# Fitting a helical minibinder to an archaeal hydrogenase protein

The starting design is a 77-residue minibinder that lays two helices against a mostly helical patch of its target, an archaeal F420-non-reducing hydrogenase iron-sulfur subunit D domain-containing protein.

Target sequence: MGKVIVFCCDAAYYGLNMVSKLIELPEEVEVVRVPCLGGVEFEAVVRALLDSVNVVLAGCHQNNCKNIDGSRLAKMRVELLRRMLEFIGMDADRVKHLEISTYEGLKLVEFLNEFATR

Starting design: QKEAIIIFYKRKYKKFLQMVEDFFKEMEDDMEDDDDDDDEDFSEELRELRKEFQRAARLLMDYQMKKLIPELKKEDQ

Structure prediction before any mutation:
């Protein structure tokens, strides 16, 4: 049973918050609101993974992000990190990046419910 | 036993850093084929990411090493 930290940009957080009033998130899920995924410290993500905490980065679609480099950076960070985890034999599926708009909160909640149970 | 594990660790770490360098070399090569003005700012961000991933590679390898040789602490001074 593992914890999950979800870093949400404003759009993803808004969508998630609207749906979570109707559908409870698992207790294992901790939501952290950030203005931009580019501001999420990469070492914090790595240290969470090393402390048995799985990480989801829920950001804006690349074309709709106020900080266009932030979403692009988050995608690149996760892509390379997953390759690094595979190289050392860790489960690369413990870190995920999702593009979530304000209207896609249900998509995020459904993912988190499945992600937290695996 | 301890020496063999350290040699294995150093060899794996070199391969790990090479994988990271290969990833960034591919990204830099793709940018050289495209002379778009916006790519200059992205190049600077890639250089910062390279440094981040070099640090991450060390953290992950240190973690893996600590699981194999608990006596090997990174605070040895």
């Amino acid at each position: 049973m593992g914890k999950v930290i979800v870093f949400c940009c404003d759009a993803a957080y808004y969508g998630l918050n609207m749906v979570s009033k109707l559908i409870e998130l698992p207790e294992e899920v901790e939501v952290v609101r950030v203005p931009c995924l580019g501001g999420v410290e990469f070492e914090a993500v790595v240290r969470a993974l090393l402390d048995s905490v799985n990480v989801v980065l829920a950001g804006c679609h690349q074309n709709n992000c106020k900080n266009i480099d932030g979403s692009r950076l988050a995608k690149m960070r996760v892509e390379l990190l997953r390759r690094m985890l595979e190289f050392i034999g860790m489960d690369a599926d413990r870190v995920k990046h999702l593009e979530i708009s304000t209207y896609e909160g249900l998509k995020l909640v459904e993912f988190l419910n499945e992600f937290a149970t695996r | 036993q301890k020496e063999a594990i350290i040699i294995f660790y150093k060899r794996k770490y070199k391969k790990f850093l090479q994988m990271v360098e290969d990833f960034f070399k591919e990204m830099e090569d793709d940018m050289e084929d495209d002379d778009d003005d916006d790519d200059e700012d992205f190049s600077e961000e890639l250089r910062e990411l390279r440094k981040e991933f070099q640090r991450a590679a060390r953290l992950l390898m240190d973690y893996q090493m600590k699981k194999l040789i608990p006596e090997l602490k990174k605070e040895d001074q």

All structures and outcomes here are computed predictions, plausible but never measured.

The binder's first helix runs along target M76, L80, R83, M84 and F87. Its second covers target L73, R77, F42, V46 and L50, with salt bridges to target R77 and E43. Both chains have an F42, so target residues are always marked as such, and unmarked residues are the binder's. Each mutant is made from the running best, initially the starting design.

## The rim and the anchors of both helices

The first mutant combines K25D, D33A and F42M, all at positions with no lasting target contact. Would it be expected to bind better or worse than the running best?

Result: Neither; the prediction is about the same. M42 reaches target N67 and I68 without evident benefit, and the swaps are dropped.

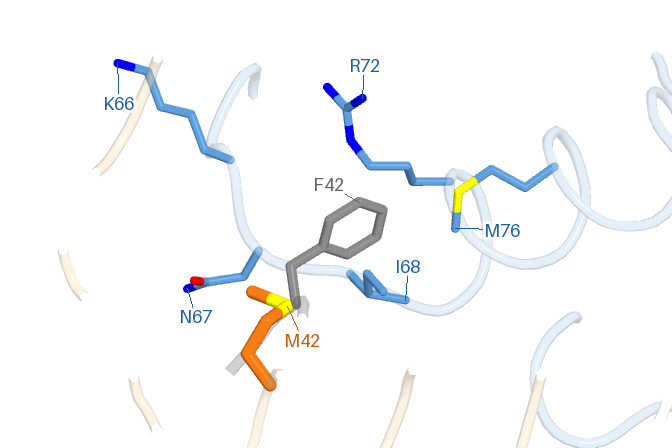
F42M near target N67, I68 and R72, with the old side chain gray, the new one orange and target residues blue. Dashes in these pictures mark polar contacts in a single prediction; the text goes by what most predictions agree on, which may be fewer bonds.

K12 rests on target F87, F16 on target M84, F87 and I88, and E52 touches target F42 while pairing with target R77. Do K12Y, F16I and E52L together make the binder less effective?

Result: Yes, it is predicted to be less effective. The mutant cannot be placed reliably, so its contacts are unknown. Leucine cannot keep the salt bridge, but any of the swaps could be responsible.

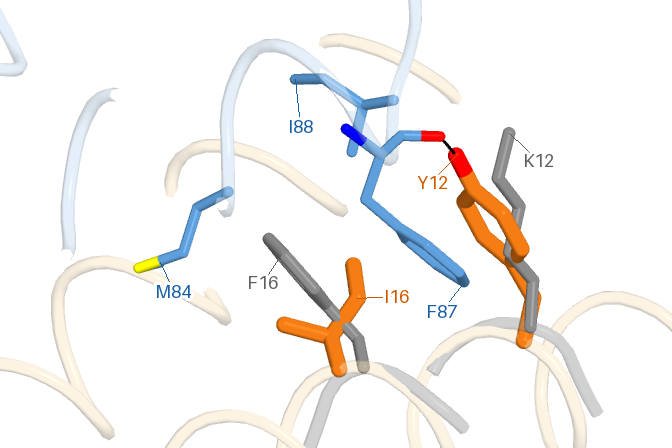
F16I and K12Y beside target M84, F87 and I88.

M31, in the first helix, makes no consistent contact with the target. Would M31V make the binder better?

Result: Probably not; it looks unchanged. Valine also stays clear of the target, which likely explains the indifference.

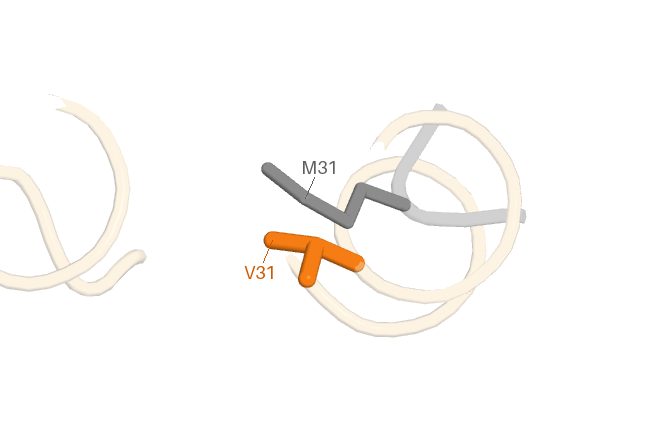
M31V, with no target residue near enough to draw.

E45, in the second helix, lies against target L73. Is the E45H mutant a stronger binder?

Result: No, it is predicted to bind about as well. Histidine meets the same leucine, suggesting that the negative charge is dispensable.

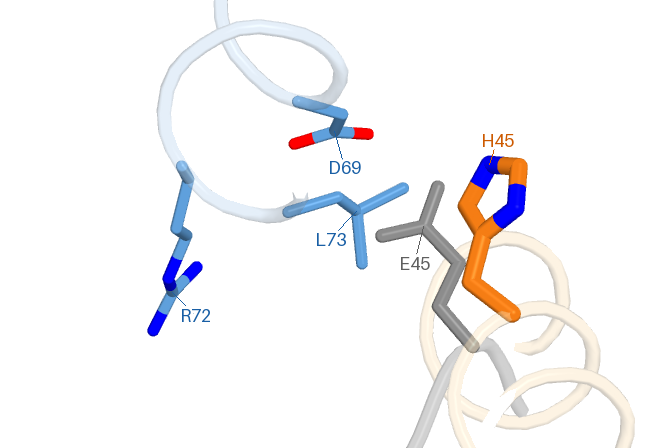
E45H near target D69, R72 and L73.

F23 covers target L80 and R83, E52 pairs with target R77, and Q64 hydrogen-bonds to the backbone of target I88. Would a mutant with F23Y, E52R and Q64Y bind better or worse?

Result: Worse than the running best, by prediction, and with no dependable placement. An arginine facing target R77 could repel it. Both setbacks so far remove E52, though neither isolates it.

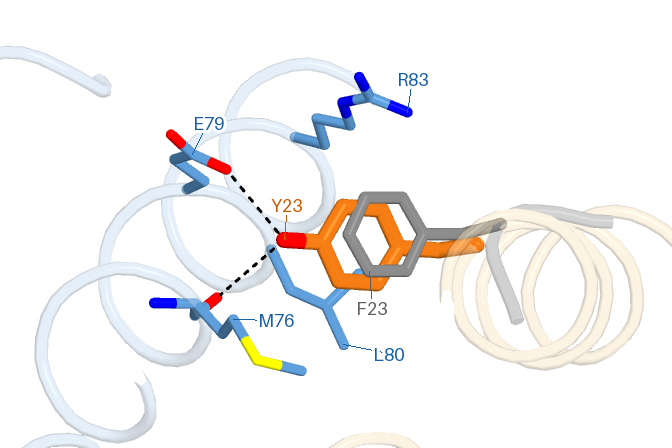
F23Y among target M76, E79, L80 and R83.

## The hydrophobic center and its borders

A56, in the second helix, touches target F42 with only a methyl group for a side chain. Does A56I render the binder less effective?

Result: No, it is modelled as more effective, and this mutant becomes the running best. Isoleucine keeps target F42 and adds target E43, V46 and M84. It probably fills space that alanine leaves empty, burying enough nonpolar surface to outweigh F53 losing target F42 and L60 losing target L50.

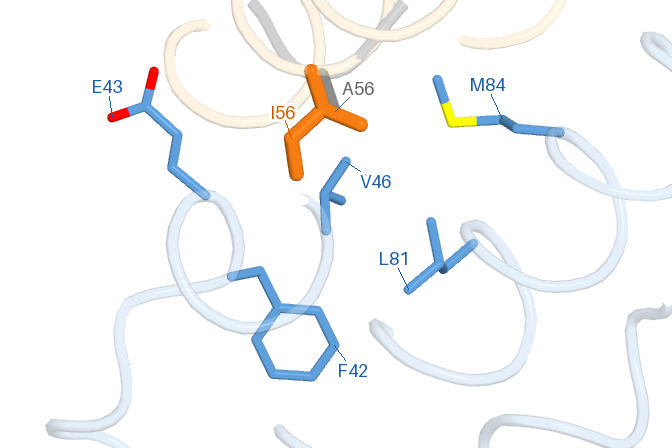
A56I among target F42, E43, V46, L81 and M84.

Back on the first helix, K12 leans on target F87. Would K12T improve the binder?

Result: Probably not; it looks the same. Threonine still meets that ring, so a long, charged side chain seems unnecessary.

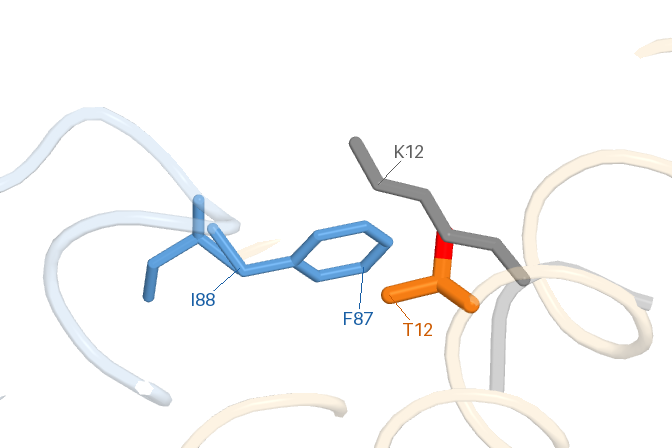
K12T beside target F87 and I88.

F53 sits among target R77, L80, L81 and M84, and L60 against target V46, M84 and I88. Is a mutant with F53A and L60T a stronger binder?

Result: No, it is predicted to be weaker. A53 only grazes the target, T60 keeps just target I88, and V20 loses target M84. The smaller side chains probably hollow out the hydrophobic center, though their shares of the loss cannot be separated.

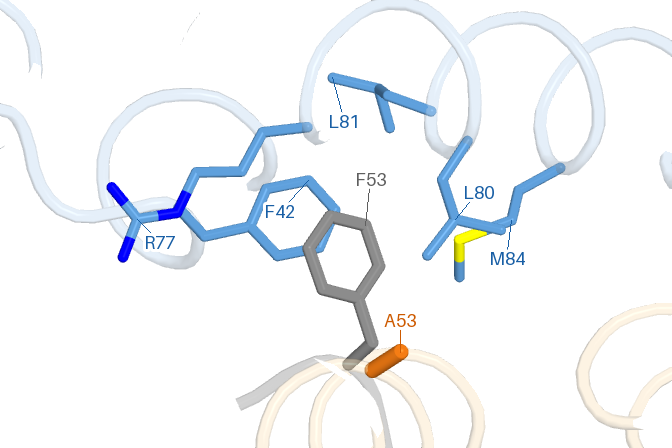
F53A among target F42, R77, L80, L81 and M84.

K12 contacts target F87, while E26 only brushes target R83. Would K12R with E26A bind better or worse than the running best?

Result: Neither; computed binding is about the same. R12 adds a hydrogen bond to the backbone of target F87, but such bonds may gain little where water competes for them.

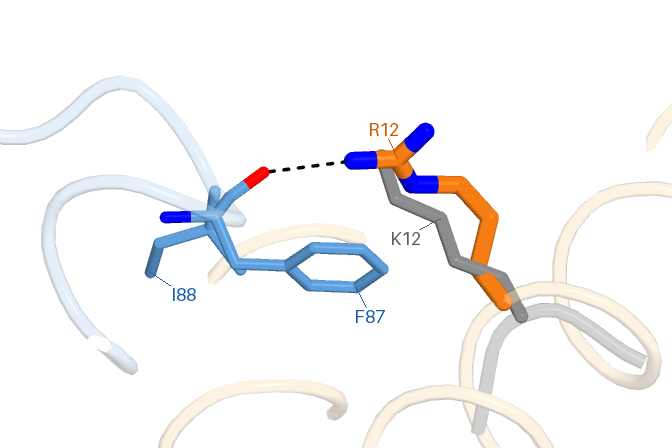
K12R beside target F87 and I88.

The ring of F23 spans target M76, L80 and R83. Does F23E make the binder less effective?

Result: No; it is expected to be equally effective. Glutamate keeps target L80 and forms a salt bridge with target R83, perhaps offsetting the lost ring. Nearby, K12 lets go of target F87 and M19 of target R83.

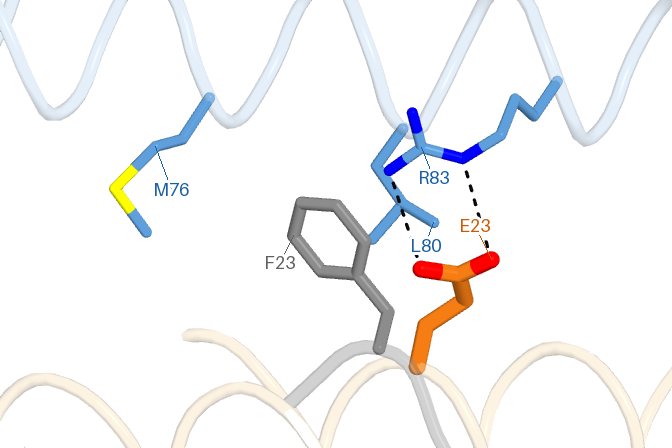
F23E near target M76, L80 and R83.

M19 lies across target R83, M84 and F87, A57 skims target M84, and L60 meets target V46, M84 and I88. Would M19S, A57E and L60M make the binder better?

Result: Probably not; it looks worse. S19 trades its packing for a hydrogen bond to target R83, while M60 keeps leucine's partners. F16 loses target I88 and V20 loses target M84, although Y9 and Y13 gain target F87. Thinner packing around target M84, or the charge of E57 beside it, could be the cause.

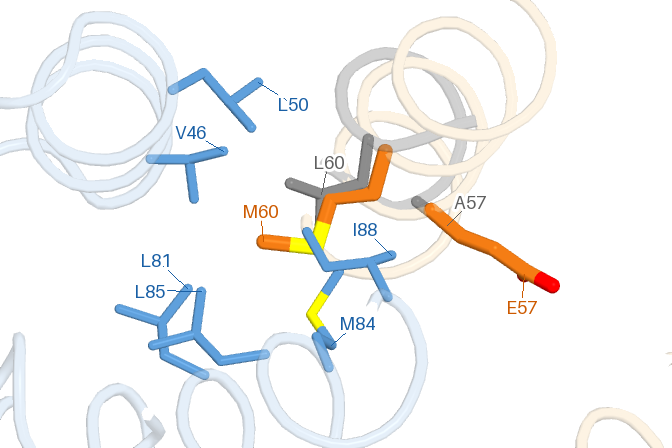
L60M and A57E near target V46, L81, M84 and I88.

## The charged flanks

In the running best, which still carries only A56I, E45 makes glancing contact with target I68. Is the E45D mutant a stronger binder?

Result: No, its modelled binding is about as good. D45 sits near the like charge of target D69, while binder F42 gains target R72. These effects may be small or may cancel.

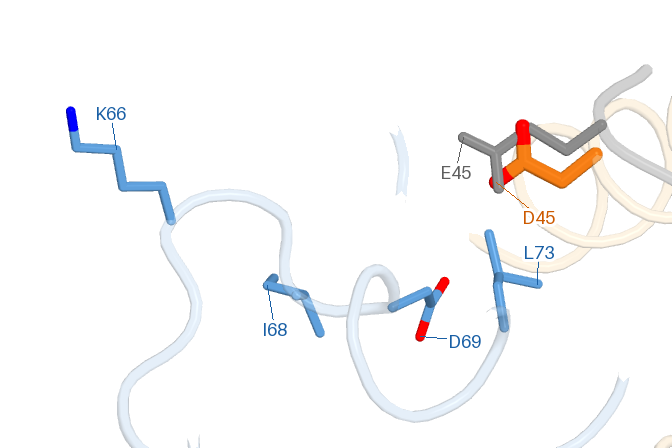
E45D near target K66, I68, D69 and L73.

Another mutant combines F23E, E45D and L59V. F23 covers target M76, L80 and R83, E45 grazes target I68, and L59 meets target E43, V46 and R47. Would it bind better or worse?

Result: Neither; it is predicted to match the running best. E23 again pairs with target R83, D45 has no lasting partner, and V59 gives up target V46. The flanks seem to absorb these changes.

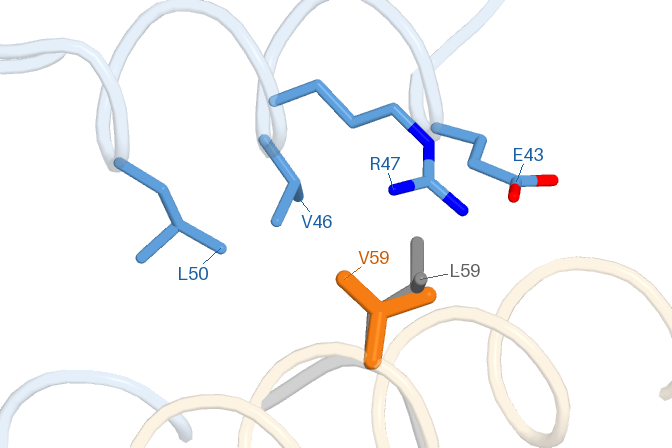
L59V beside target E43, V46, R47 and L50.

R55 lies along target E43 and forms a salt bridge with it. Does R55Y render the binder less effective?

Result: No; it is equally effective in the model. Tyrosine stays against target E43 and hydrogen-bonds to target R47, while F53 regains target F42. This salt bridge appears replaceable.

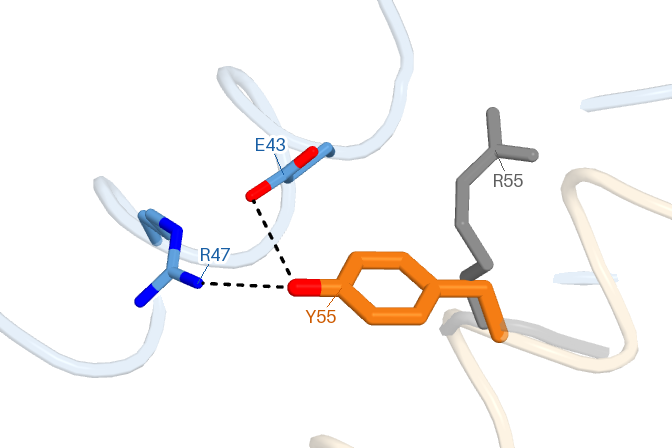
R55Y with target E43 and R47.

One helical turn along, L59 touches target E43, V46 and R47. Would L59I make the binder better?

Result: Probably not; it appears unchanged. Like valine, isoleucine loses target V46, suggesting that this contact from position 59 matters little.

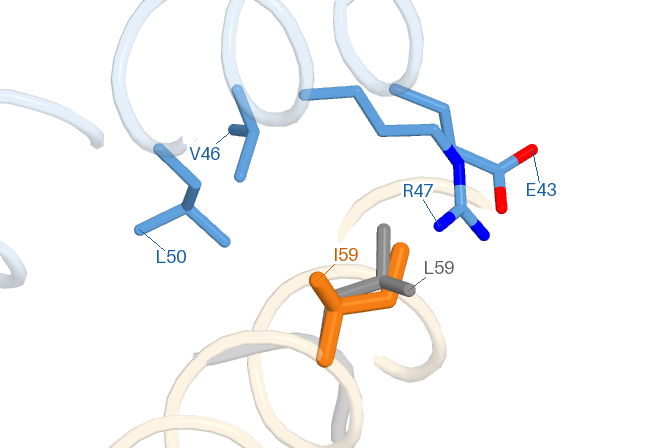
L59I beside target E43, V46, R47 and L50.

## Along the target helix from L73 to I88

F23 contacts target M76, L80 and R83, L49 rests on target R77, and Y63 on target L50. Is a mutant with F23Y, L49I and Y63H a stronger binder?

Result: No, it is computed to bind about as well. Y23 adds a hydrogen bond to the backbone of target M76, I49 adds target L73 and M76, and H63 keeps target L50. The contacts do not explain the lack of gain.

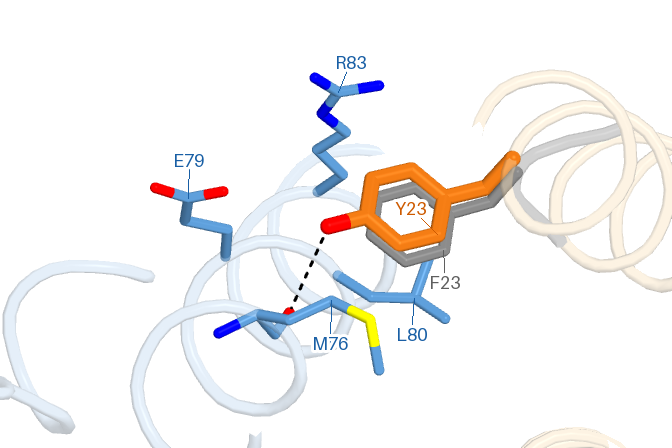
F23Y against target M76, E79, L80 and R83.

M27 lies on target M76, D30 has no regular partner, and E45 skims target I68. Would M27K, D30E and E45A together bind better or worse than the running best?

Result: Better, by prediction, and all three swaps join A56I in the running best. K27 keeps target M76 and forms a salt bridge with target E79, a pairing that suits lysine's nonpolar stem and charged tip. A45 settles on target L73, binder F42 gains target D69, R72 and L73, and E30 stays free. The new pairing and the added packing may both help, but no single swap can be credited.

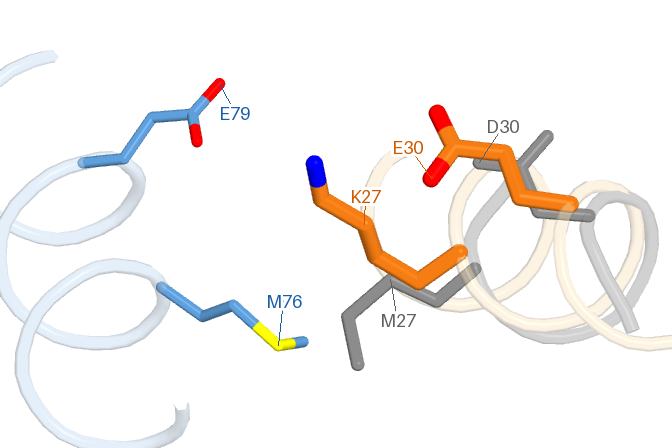
M27K and D30E near target M76 and E79.

F16 sits against target M84, F87 and I88, and L49 against target R77. Do F16L and L49M make the binder less effective?

Result: No, it is predicted to be more effective, and both swaps are kept. L16 holds the same partners, while M49 spans target L73, M76 and R77. F53 regains target F42, though I56 loses target M84 and binder F42 loses target D69. I49 reaches the same residues in a mutant that shows no gain, so any benefit may lie in how flexible methionine fits, or in the leucine at 16.

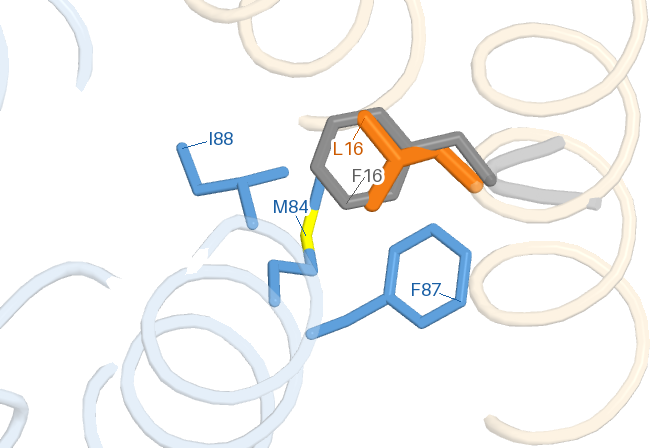
F16L beside target M84, F87 and I88.

## The interface as a whole

The overall best design carries F16L, M27K, D30E, E45A, L49M and A56I. It is predicted to be far better than the start, with a confidently modelled interface.

Final design: QKEAIIIFYKRKYKKLLQMVEDFFKEKEDEMEDDDDDDDEDFSEALREMRKEFQRIARLLMDYQMKKLIPELKKEDQ

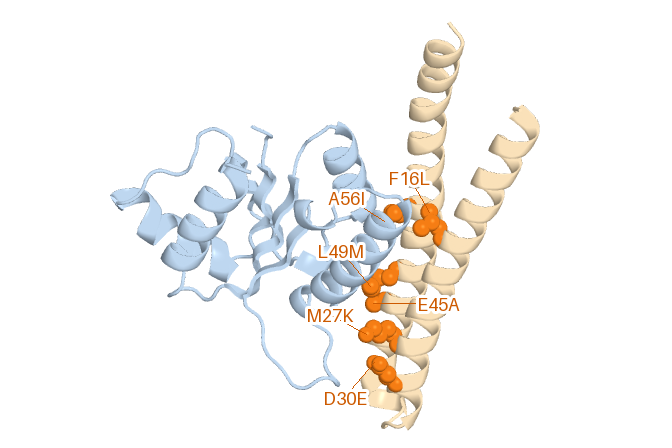
The final complex, with the target pale blue, the binder pale orange and side chains that differ from the start as orange spheres.

The predictions favor a well-filled hydrophobic center over target F42, V46, L80, L81, M84, F87 and I88. Binder F53, I56 and L60 supply it from one helix, and L16, M19 and V20 from the other. The clearest lesson is isoleucine rather than alanine at 56, the only gain traced to a single swap.

Toward target L73 and M76, the favored combination is a small residue at 45, methionine at 49 and lysine at 27, all introduced alongside other swaps. In the final model K27 still touches target M76 but lacks its salt bridge, so that pairing is uncertain. An acidic residue at 52, facing target R77, looks worth preserving. Positions 12, 23, 55 and 59 each accept some alternatives without gain.

The predictions argue against combinations that shrink central side chains at 19, 53 or 60, put a charge beside target M84, or remove E52. Above all, they favor close nonpolar packing in the center over extra hydrogen bonds at the rim.